# Reshaping a nanobody against a putative glutathione S-transferase

The starting design was a nanobody that sat against a mostly helical patch of a putative glutathione S-transferase (GST), reaching it with all three CDR loops. Every structure and binding outcome described here was computed, and none came from an experiment.

Target sequence: MKLLIGNKCYSSWSLRAWLLLSAKGIAFDEKLVLLDEPGFKEAIFAEAPGSGGTVPTLVDGDIAAWETLAIMEYLHDRHSDLGIWPRERAARAHARAISSEMHAGFFALRRACPMNLGKRFAARDRGAEVARDVARITALWGEARSRFGEAGGGPFLYGAFSAADAMYAPVVTRLDTYAIPVDPVSAAYMAAVLAHPSYRDWLKAALAEPWIVAQDEVDEPATANLRHV

Starting nanobody: QVQLQESGGGLVQPGGSLRLSCAASGFTFSDALMSWVRQAPGEGREWVSSIVLGFGSIWYADSVKGRFTIARDNVKNTLYLLMDSLKSDDTAVYYCAKIEVDRNGNANTYWGQGTQVTVSS

In silico complex, binder last:
């Protein structure tokens, strides 16, 4: 099983698929394809002919899956005993719903606060549209925790780590990188995601990357630069 | 063996300051999720602050924002809580905690024995 990914410092969708594979102990090889470089799509097509030419893309023998949610459902079908989604039906339906909402939305937050694991920025007013996205996200997290996750005993949305947590991990990094304030329940959840051993592995590799993706660099003074590039 | 030992508590007047220390051993300090949690007499434990060590993500409870600062010394493997503008409501036993998250998403919490902070005139 091989996962095609973009630059670890910047590629939020690659992080989602990679984190789920790693957290569930699924053996895989990764292939880095540099973002914003000539031949990007061709490199993807060489591994997955007829795919979307994007990252992440999963290759499993003769099977190719692209789009992060499709990869997550492929893994759920292939590894029915690993708890890719929550085992209880109501929790699983909720997890899929909020993951689909993340896939389809939160564009104000995503545009204003692109994933950048190499830097930190000061808190600032990022406008009402960003504030609405953050309020919706933290409400979803609070509902997942109170209805399902707290009873399960683990610190993730539904207790144990699931595809929904992988789906929201880049959101956690955006709130952290751009110093966006959250309520205590959301803060505890963010802390758990950022402490996850698989996330720590990804972060360590990301901070060793030398490449800059200019489109994901905001025009703001950083309060910290965690890479030596 | 994870070991956490708090110190630096004591009696202080309202408006005063204290620095709590948590000496840590038995784990890789630079990668840890650490927290300060307090418990007032007759009450449940209240989360105060957390830090993911190494790359420095930090959170505070609303009740302490702007007054308390979490800090660390990676050479001494010591976590700090710098408490300013103390109020009588801050009176509690303060615990240092290490939260261990495994790959499957299970969490275990290791606690220190606590240090008493009393804010009284």
């Amino acid at each position: 099983m091989k996962l095609l990914i973009g630059n670890k410092c910047y590629s939020s969708w690659s992080l989602r698929a990679w984190l789920l594979l790693s957290a569930k102990g699924i053996a895989f090889d990764e292939k880095l394809v540099l973002l914003d470089e000539p031949g990007f799509k061709e490199a993807i097509f060489a591994e997955a002919p007829g795919s979307g030419g994007t990252v992440p893309t999963l290759v499993d023998g003769d099977i190719a899956a692209w789009e992060t949610l499709a990869i997550m459902e492929y893994l759920h079908d292939r590894h029915s005993d690993l708890g890719i989604w929550p085992r209880e039906r109501a929790a699983r339906a909720h997890a899929r719903a909020i993951s689909s909402e993340m896939h389809a939305g939160f564009f104000a937050l995503r545009r204003a606060c692109p994933m950048n694991l190499g830097k930190r920025f000061a808190a600032r007013d990022r406008g009402a549209e960003v504030a609405r996205d953050v309020a919706r996200i933290t409400a979803l997290w609070g509902e997942a925790r109170s209805r399902f996750g707290e009873a399960g005993g683990g610190p993730f949305l539904y207790g144990a780590f699931s595809a929904a947590d992988a789906m929201y991990a880049p959101v956690v990094t955006r709130l952290d990188t751009y110093a966006i304030p959250v309520d205590p329940v959301s803060a505890a959840y963010m802390a758990a995601v950022l402490a996850h051993p698989s996330y720590r592995d990804w972060l360590k590799a990301a901070l060793a990357e030398p490449w800059i993706v200019a489109q994901d660099e905001v025009d703001e003074p950083a309060t910290a630069n965690l890479r030596h590039v | 063996q994870v070991q956490l030992q708090e110190s630096g508590g004591g009696l202080v007047q309202p408006g005063g300051s204290l620095r709590l220390s948590c000496a840590a051993s038995g784990f890789t300090f630079s990668d840890a999720l650490m927290s300060w949690v307090r418990q007032a007499p007759g009450e449940g434990r209240e989360w105060v602050s957390s830090i993911v060590l190494g790359f420095g993500s930090i959170w505070y409870a609303d009740s302490v924002k702007g007054r308390f600062t979490i800090a660390r010394d990676n050479v001494k493997n010591t976590l700090y809580l710098l408490m300013d503008s103390l109020k009588s409501d801050d009176t509690a036993v303060y615990y240092c905690a290490k939260i261990e998250v495994d790959r499957n998403g299970n969490a275990n919490t290791y606690w220190g024995q606590g240090t008493q902070v009393t804010v009284s005139s």

Residues were numbered sequentially along each chain, without an antibody numbering scheme. The nanobody's CDR1 lay by target Ala191, Ala195 and Arg200. CDR2 stretched from target Ala187 to Arg120 and Leu207, while CDR3 covered the region around target Phe156, His196 and Asp201. Framework residue Trp47 rested on target Pro184. Each round altered the current lead, meaning the best design up to that point.

## G105E

The first substitution put glutamate in place of CDR3 Gly105, which lay lightly against the target loop running from Gly154 to Phe161 and against His196. Predicted affinity was far lower, and the variant could not be placed reliably on the target. The likely explanation was that so close an approach left little room for a side chain, especially a charged one. Glycine stayed.

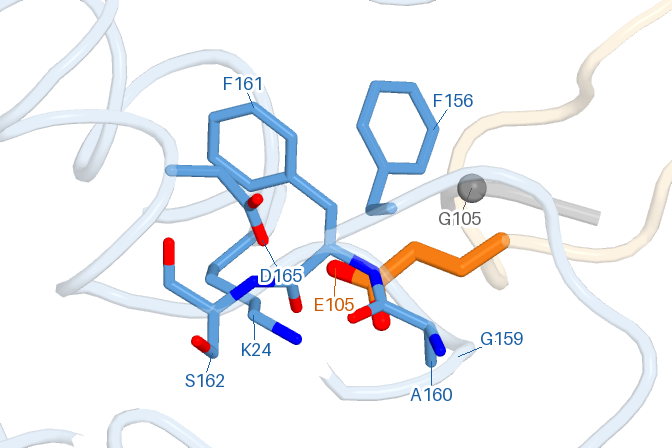
G105E laid onto the earlier design's pose near target Phe156, Phe161 and Asp165, with the old side chain in gray, the new in orange and target residues in blue. In every panel, a dashed line is a polar contact in that particular model; the text goes by what most predictions agree on, which may be fewer bonds.

## V101T

Val101, also in CDR3, nestled against the rings of target Phe156 and His196. With threonine there, predicted binding was sharply reduced, and no dependable pose emerged. Threonine has nearly the shape of valine but trades a methyl for a hydroxyl, so the result suggested a high cost for burying a polar group here. The starting design remained the current lead.

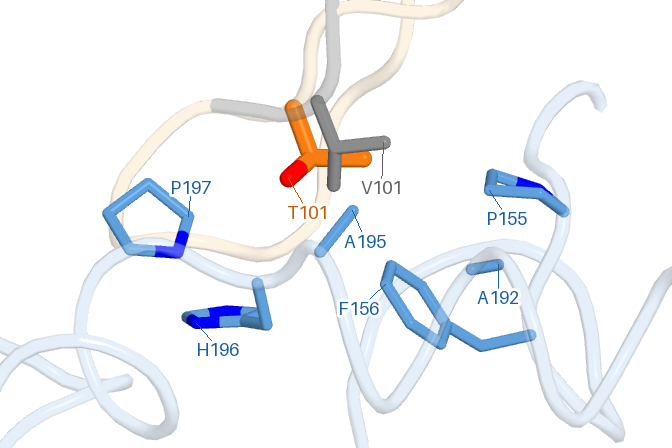
V101T among target Pro155, Phe156, Ala195 and His196.

## R103S

Serine next replaced CDR3 Arg103. The arginine formed a salt bridge with target Asp201, hydrogen-bonded to Ser22 and Ser198, touched Ala23 and made a backbone hydrogen bond with His196. The variant came out far behind in the prediction and was dropped. Its position on the target was uncertain, but serine was presumably too short to span those partners.

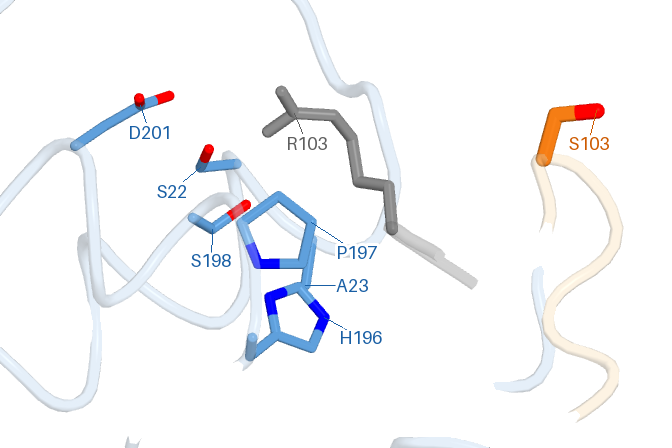
R103S laid onto the earlier design's pose, with target Ser22, Ser198 and Asp201.

## F55L

In CDR2, Phe55 lay against target Arg200, Leu203 and Leu207 and made a backbone hydrogen bond with Arg120. Changing it to leucine gave much higher predicted affinity. Leu55 kept the contact with target Leu203 and picked up Leu194, while the others fell away. The smaller, more adaptable side chain probably settled into this hydrophobic spot more easily than a rigid ring. This variant became the current lead.

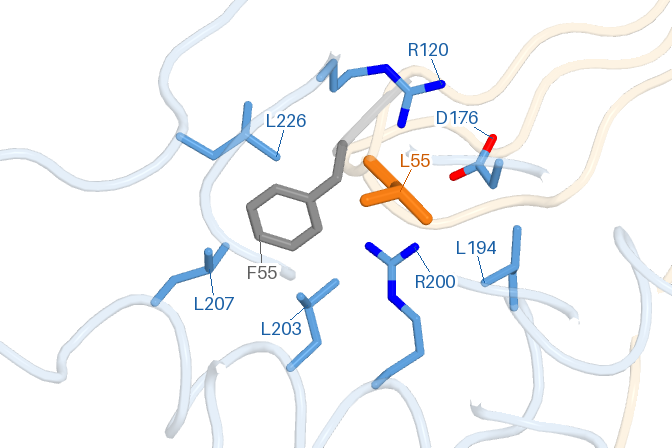
F55L with target Arg120, Leu194, Arg200, Leu203 and Leu207.

## G54F

The neighboring binder residue, Gly54, only grazed target Arg200, and this round made it phenylalanine. Predicted binding improved. The new ring lay against target Arg200, Leu203 and Lys204. Arginine and lysine carry their charges on long hydrocarbon stems, which together with the leucine plausibly offered a nonpolar shelf that glycine had left uncovered. G54F was carried forward alongside F55L.

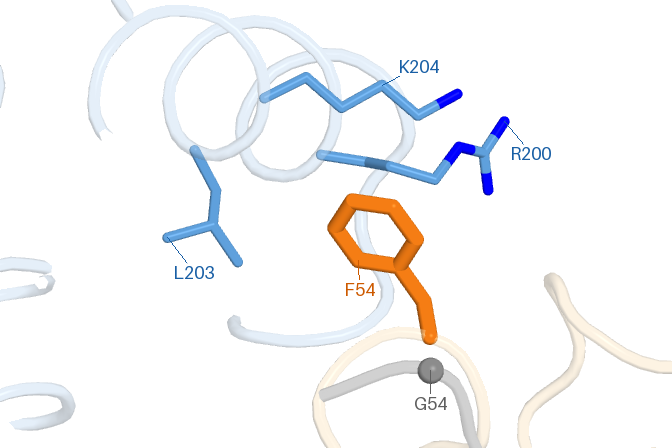
G54F beside target Arg200, Leu203 and Lys204.

## S57D/D102L

Two substitutions came together here. Ser57 in CDR2, hydrogen-bonded to target Asp176, became aspartate, and Asp102 in CDR3, which skimmed target His196 and Pro197, became leucine. The pair fell behind the current lead in the prediction and was not kept.

Asp57 formed a salt bridge with target Arg120, but it also brought a negative charge close to Asp176. Leu102 remained as peripheral as the aspartate had been. Charge repulsion was a reasonable suspect, although this round could not separate the two changes.

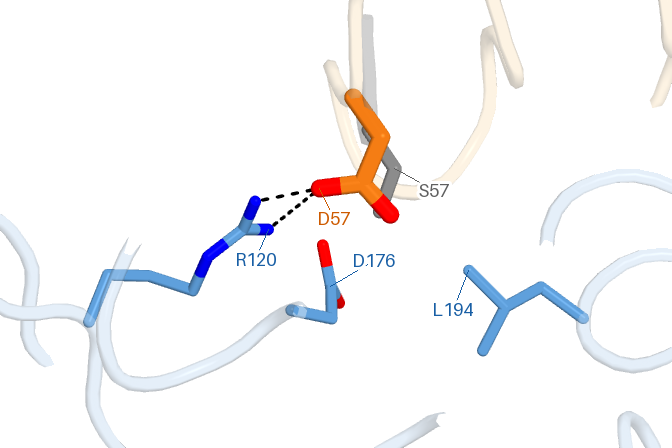
S57D with target Arg120, Asp176 and Leu194.

## V52L

Val52 in CDR2 made only glancing contact with target Ala191 and Leu194. Lengthening it to leucine left predicted binding essentially unchanged. Leu52 reached target Leu194 and Ala195, and binder Asp31 gained a salt bridge with Arg200, but binder Phe54 and Arg103 lost touch with Lys204 and Ala23, respectively. The gains and losses may have cancelled, and valine was retained.

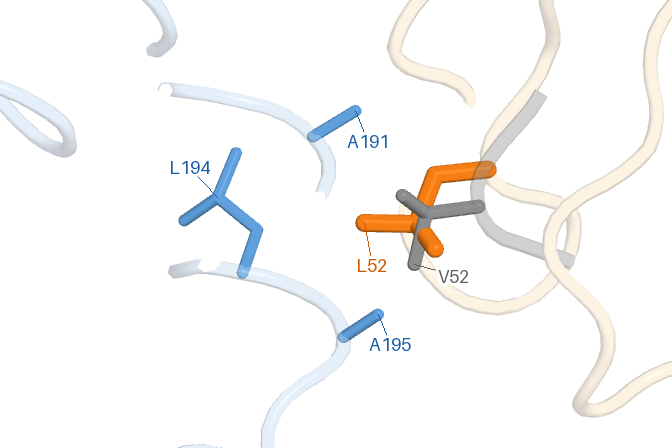
V52L next to target Ala191, Leu194 and Ala195.

## W59L

Leucine then replaced CDR2 Trp59, whose ring spread across target Ala187, Met190, Ala191 and Leu194. Predicted affinity dropped steeply. Of those partners, Leu59 reached only Ala187. A helix face with small alanines leaves room for a broad, flat side chain, and leucine apparently could not cover it. The current lead kept its tryptophan.

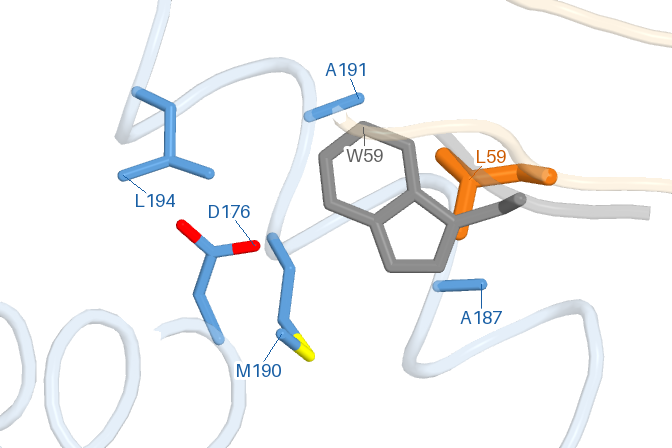
W59L against target Ala187, Met190, Ala191 and Leu194.

## D102V

Binder Asp102, at the fringe of target His196 and Pro197, was now changed alone, to valine. The variant came out about level in the prediction and was set aside. Valine hardly engaged the target either, suggesting that this side chain contributed little. That pointed toward S57D as the trouble in the earlier pair, though leucine at 102 had not been tested alone.

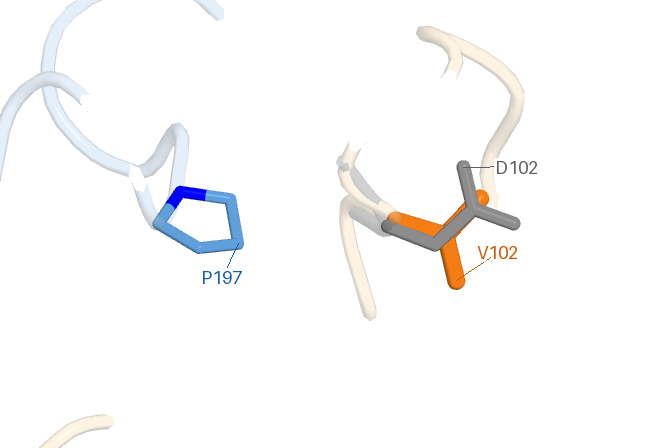
D102V near target Pro197.

## D31W/L55R

This round placed tryptophan at CDR1 Asp31, which in the current lead rested on target Arg200, and arginine at binder Leu55, which touched target Leu194 and Leu203. Together they made no appreciable difference to predicted affinity, and neither was adopted.

Trp31 lay along target Arg200, Leu203 and Lys204. Arg55 still touched Leu203, formed a salt bridge with Asp176 and hydrogen-bonded to Thr177 and the backbone of Leu117, but it sat near the like charge of target Arg120. Elsewhere, binder Trp47 lost Pro184 and Trp59 lost Leu194. The new interactions may have been offset by those costs, or one substitution may have masked the other.

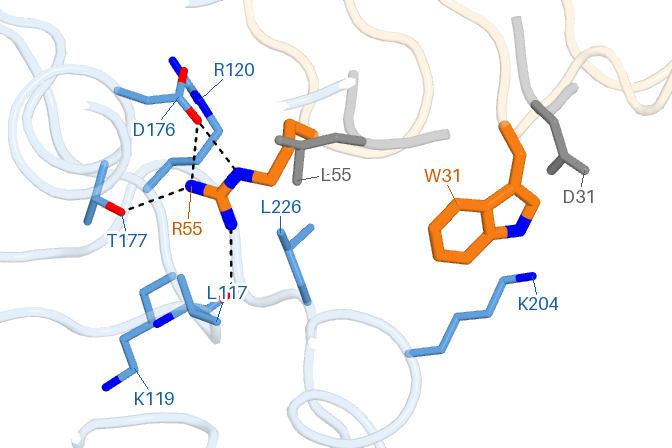
D31W/L55R with target Leu117, Arg120, Asp176, Thr177 and Lys204.

## V52F

Binder Val52, still just brushing target Ala191 and Leu194, was next exchanged for phenylalanine. Predicted binding was reduced, even though the ring contacted target Leu194 and Arg200. The contacts alone did not explain the loss. Since leucine had been tolerated, the ring perhaps exceeded the space comfortably available. Valine again stayed.

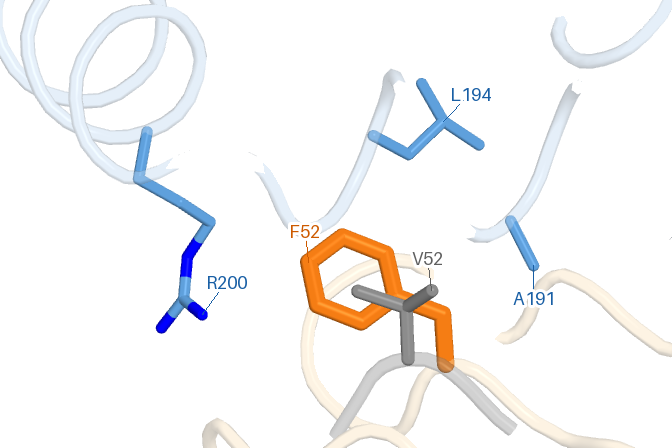
V52F alongside target Ala191, Leu194 and Arg200.

## D31Q

Glutamine took the place of binder Asp31, which leaned on target Arg200. Predicted affinity held about steady. Gln31 hydrogen-bonded to that arginine through both backbone and side chain, so a negative charge seemed dispensable at this position. The current lead stood.

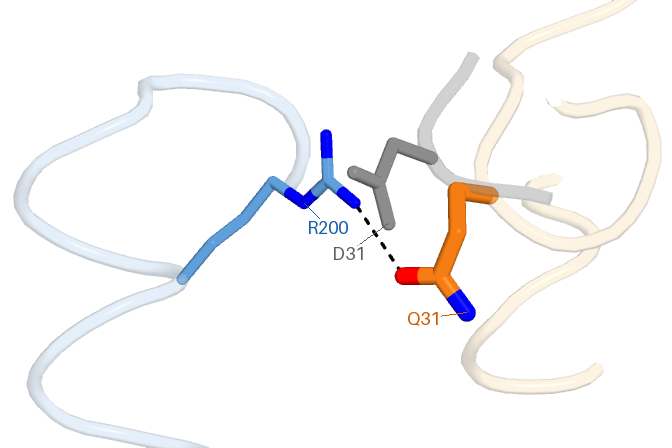
D31Q beside target Arg200.

## R103L

This round returned to binder Arg103, with its salt bridge to target Asp201 and hydrogen bonds to Ser22 and Ser198, and substituted leucine. The result was lower predicted affinity. Leu103 preserved only the backbone hydrogen bond with target His196. Taken with the serine variant, this suggested that the site rewarded arginine's long reach and charged tip, which neither replacement supplied. Arginine was kept.

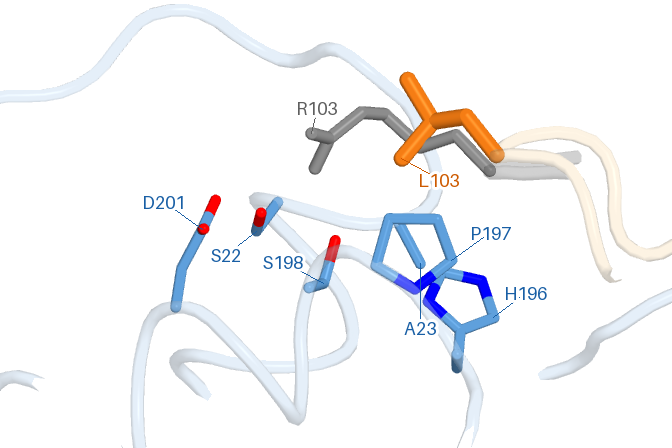
R103L with target Ser22, His196, Ser198 and Asp201.

## A107F

Ala107 in CDR3 sat against target Pro155. Enlarged to phenylalanine, it came out behind in the prediction, so alanine remained. The ring found no partner beyond the same proline, and its extra bulk may simply have been awkward beside that loop.

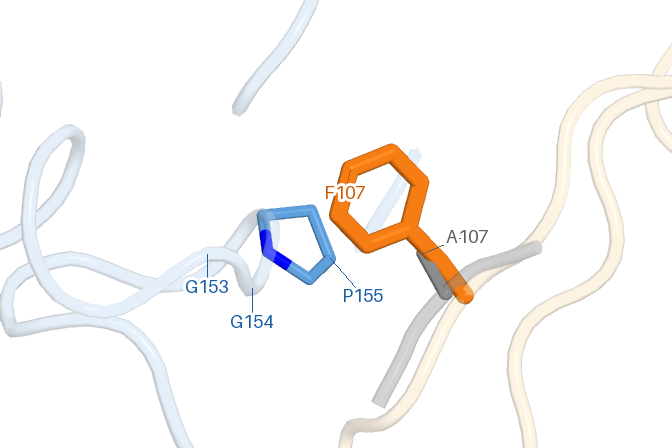
A107F by target Gly153, Gly154 and Pro155.

## L33V/I99F

Leu33 in CDR1, which contacted target Ala191 and Ala195, was shortened to valine, while Ile99 in CDR3, which had no consistent target contact, became phenylalanine. This pair came out ahead in the prediction and became the current lead.

Val33 largely withdrew from the two alanines, and Phe99 met target Pro155, Ala192 and Ala195. Among other shifts, binder Asp31 gained a salt bridge with Arg200 and Leu55 a backbone hydrogen bond with Arg120, while Trp59 lost Leu194. The smaller residue may have made room for the larger, but neither substitution could be credited alone.

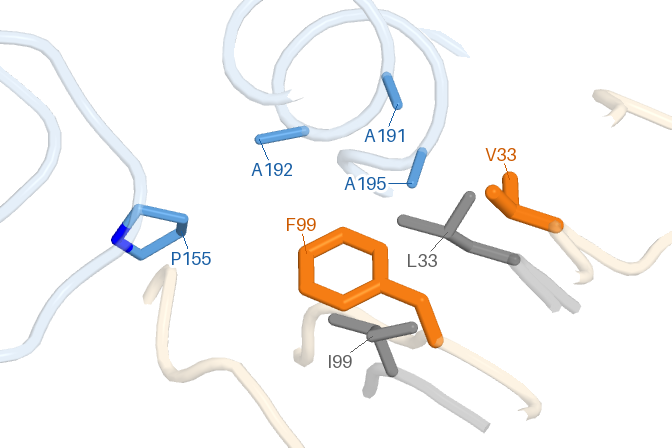
L33V/I99F with target Pro155, Ala191, Ala192 and Ala195.

## L55F

Binder Leu55, now touching target Leu194 and Leu203 and bonded through its backbone to Arg120, was changed back to phenylalanine in these new surroundings. Predicted binding was greatly reduced. The ring contacted target Asp176, Leu203 and Leu226, giving up Leu194 and the hydrogen bond. Phenylalanine had now trailed leucine in two backgrounds and missed Leu194 in both, which supported the idea of a poor fit for the ring. Leucine stayed.

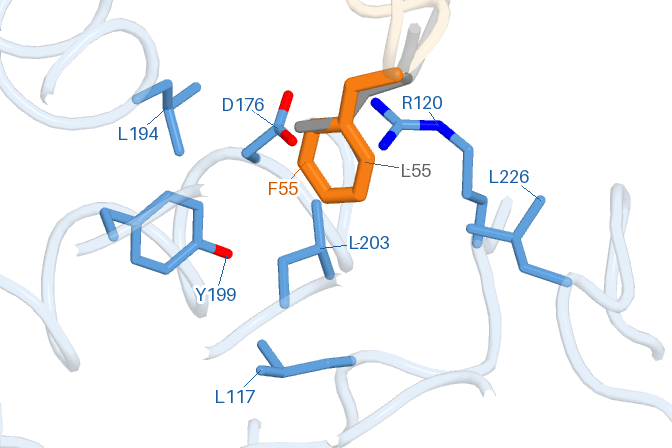
L55F among target Arg120, Asp176, Leu194, Leu203 and Leu226.

## L33V/G54F/F55L/I99F

The best design overall carried L33V/G54F/F55L/I99F. Its predicted affinity was far higher than that of the starting nanobody, and its interface was modelled with confidence.

Final nanobody: QVQLQESGGGLVQPGGSLRLSCAASGFTFSDAVMSWVRQAPGEGREWVSSIVLFLGSIWYADSVKGRFTIARDNVKNTLYLLMDSLKSDDTAVYYCAKFEVDRNGNANTYWGQGTQVTVSS

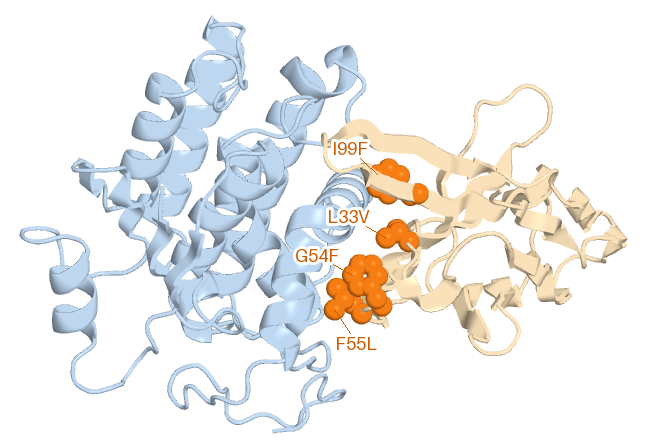
The whole final complex, with the target in pale blue, the binder in pale orange and the side chains of L33V/G54F/F55L/I99F as orange spheres.

## What the predictions favored

Against this target, the predictions favored hydrophobic side chains matched closely in shape to the surface. In CDR2, that meant a broad tryptophan at 59 over target Ala187, Met190 and Ala191, leucine at 55 against Leu194 and Leu203, and phenylalanine at 54 along Arg200 and Leu203. In CDR3, it meant nonpolar Val101 against target Phe156 and His196, and Phe99, introduced together with Val33, by Pro155 and Ala192.

Around that core, the preferred polar residues were a long, positive Arg103 facing target Asp201 and, less certainly, a neutral Ser57 between target Arg120 and Asp176. Binder positions 31 and 102 tolerated the single substitutions tried without gaining from them.

The predictions argued against phenylalanine at binder positions 52, 55 and 107, a polar group at 101, smaller replacements for Trp59 or Arg103, glutamate in place of Gly105, and probably a negative charge at 57. Added bulk tended to help where it covered available nonpolar surface, and new contacts alone did not guarantee higher predicted affinity.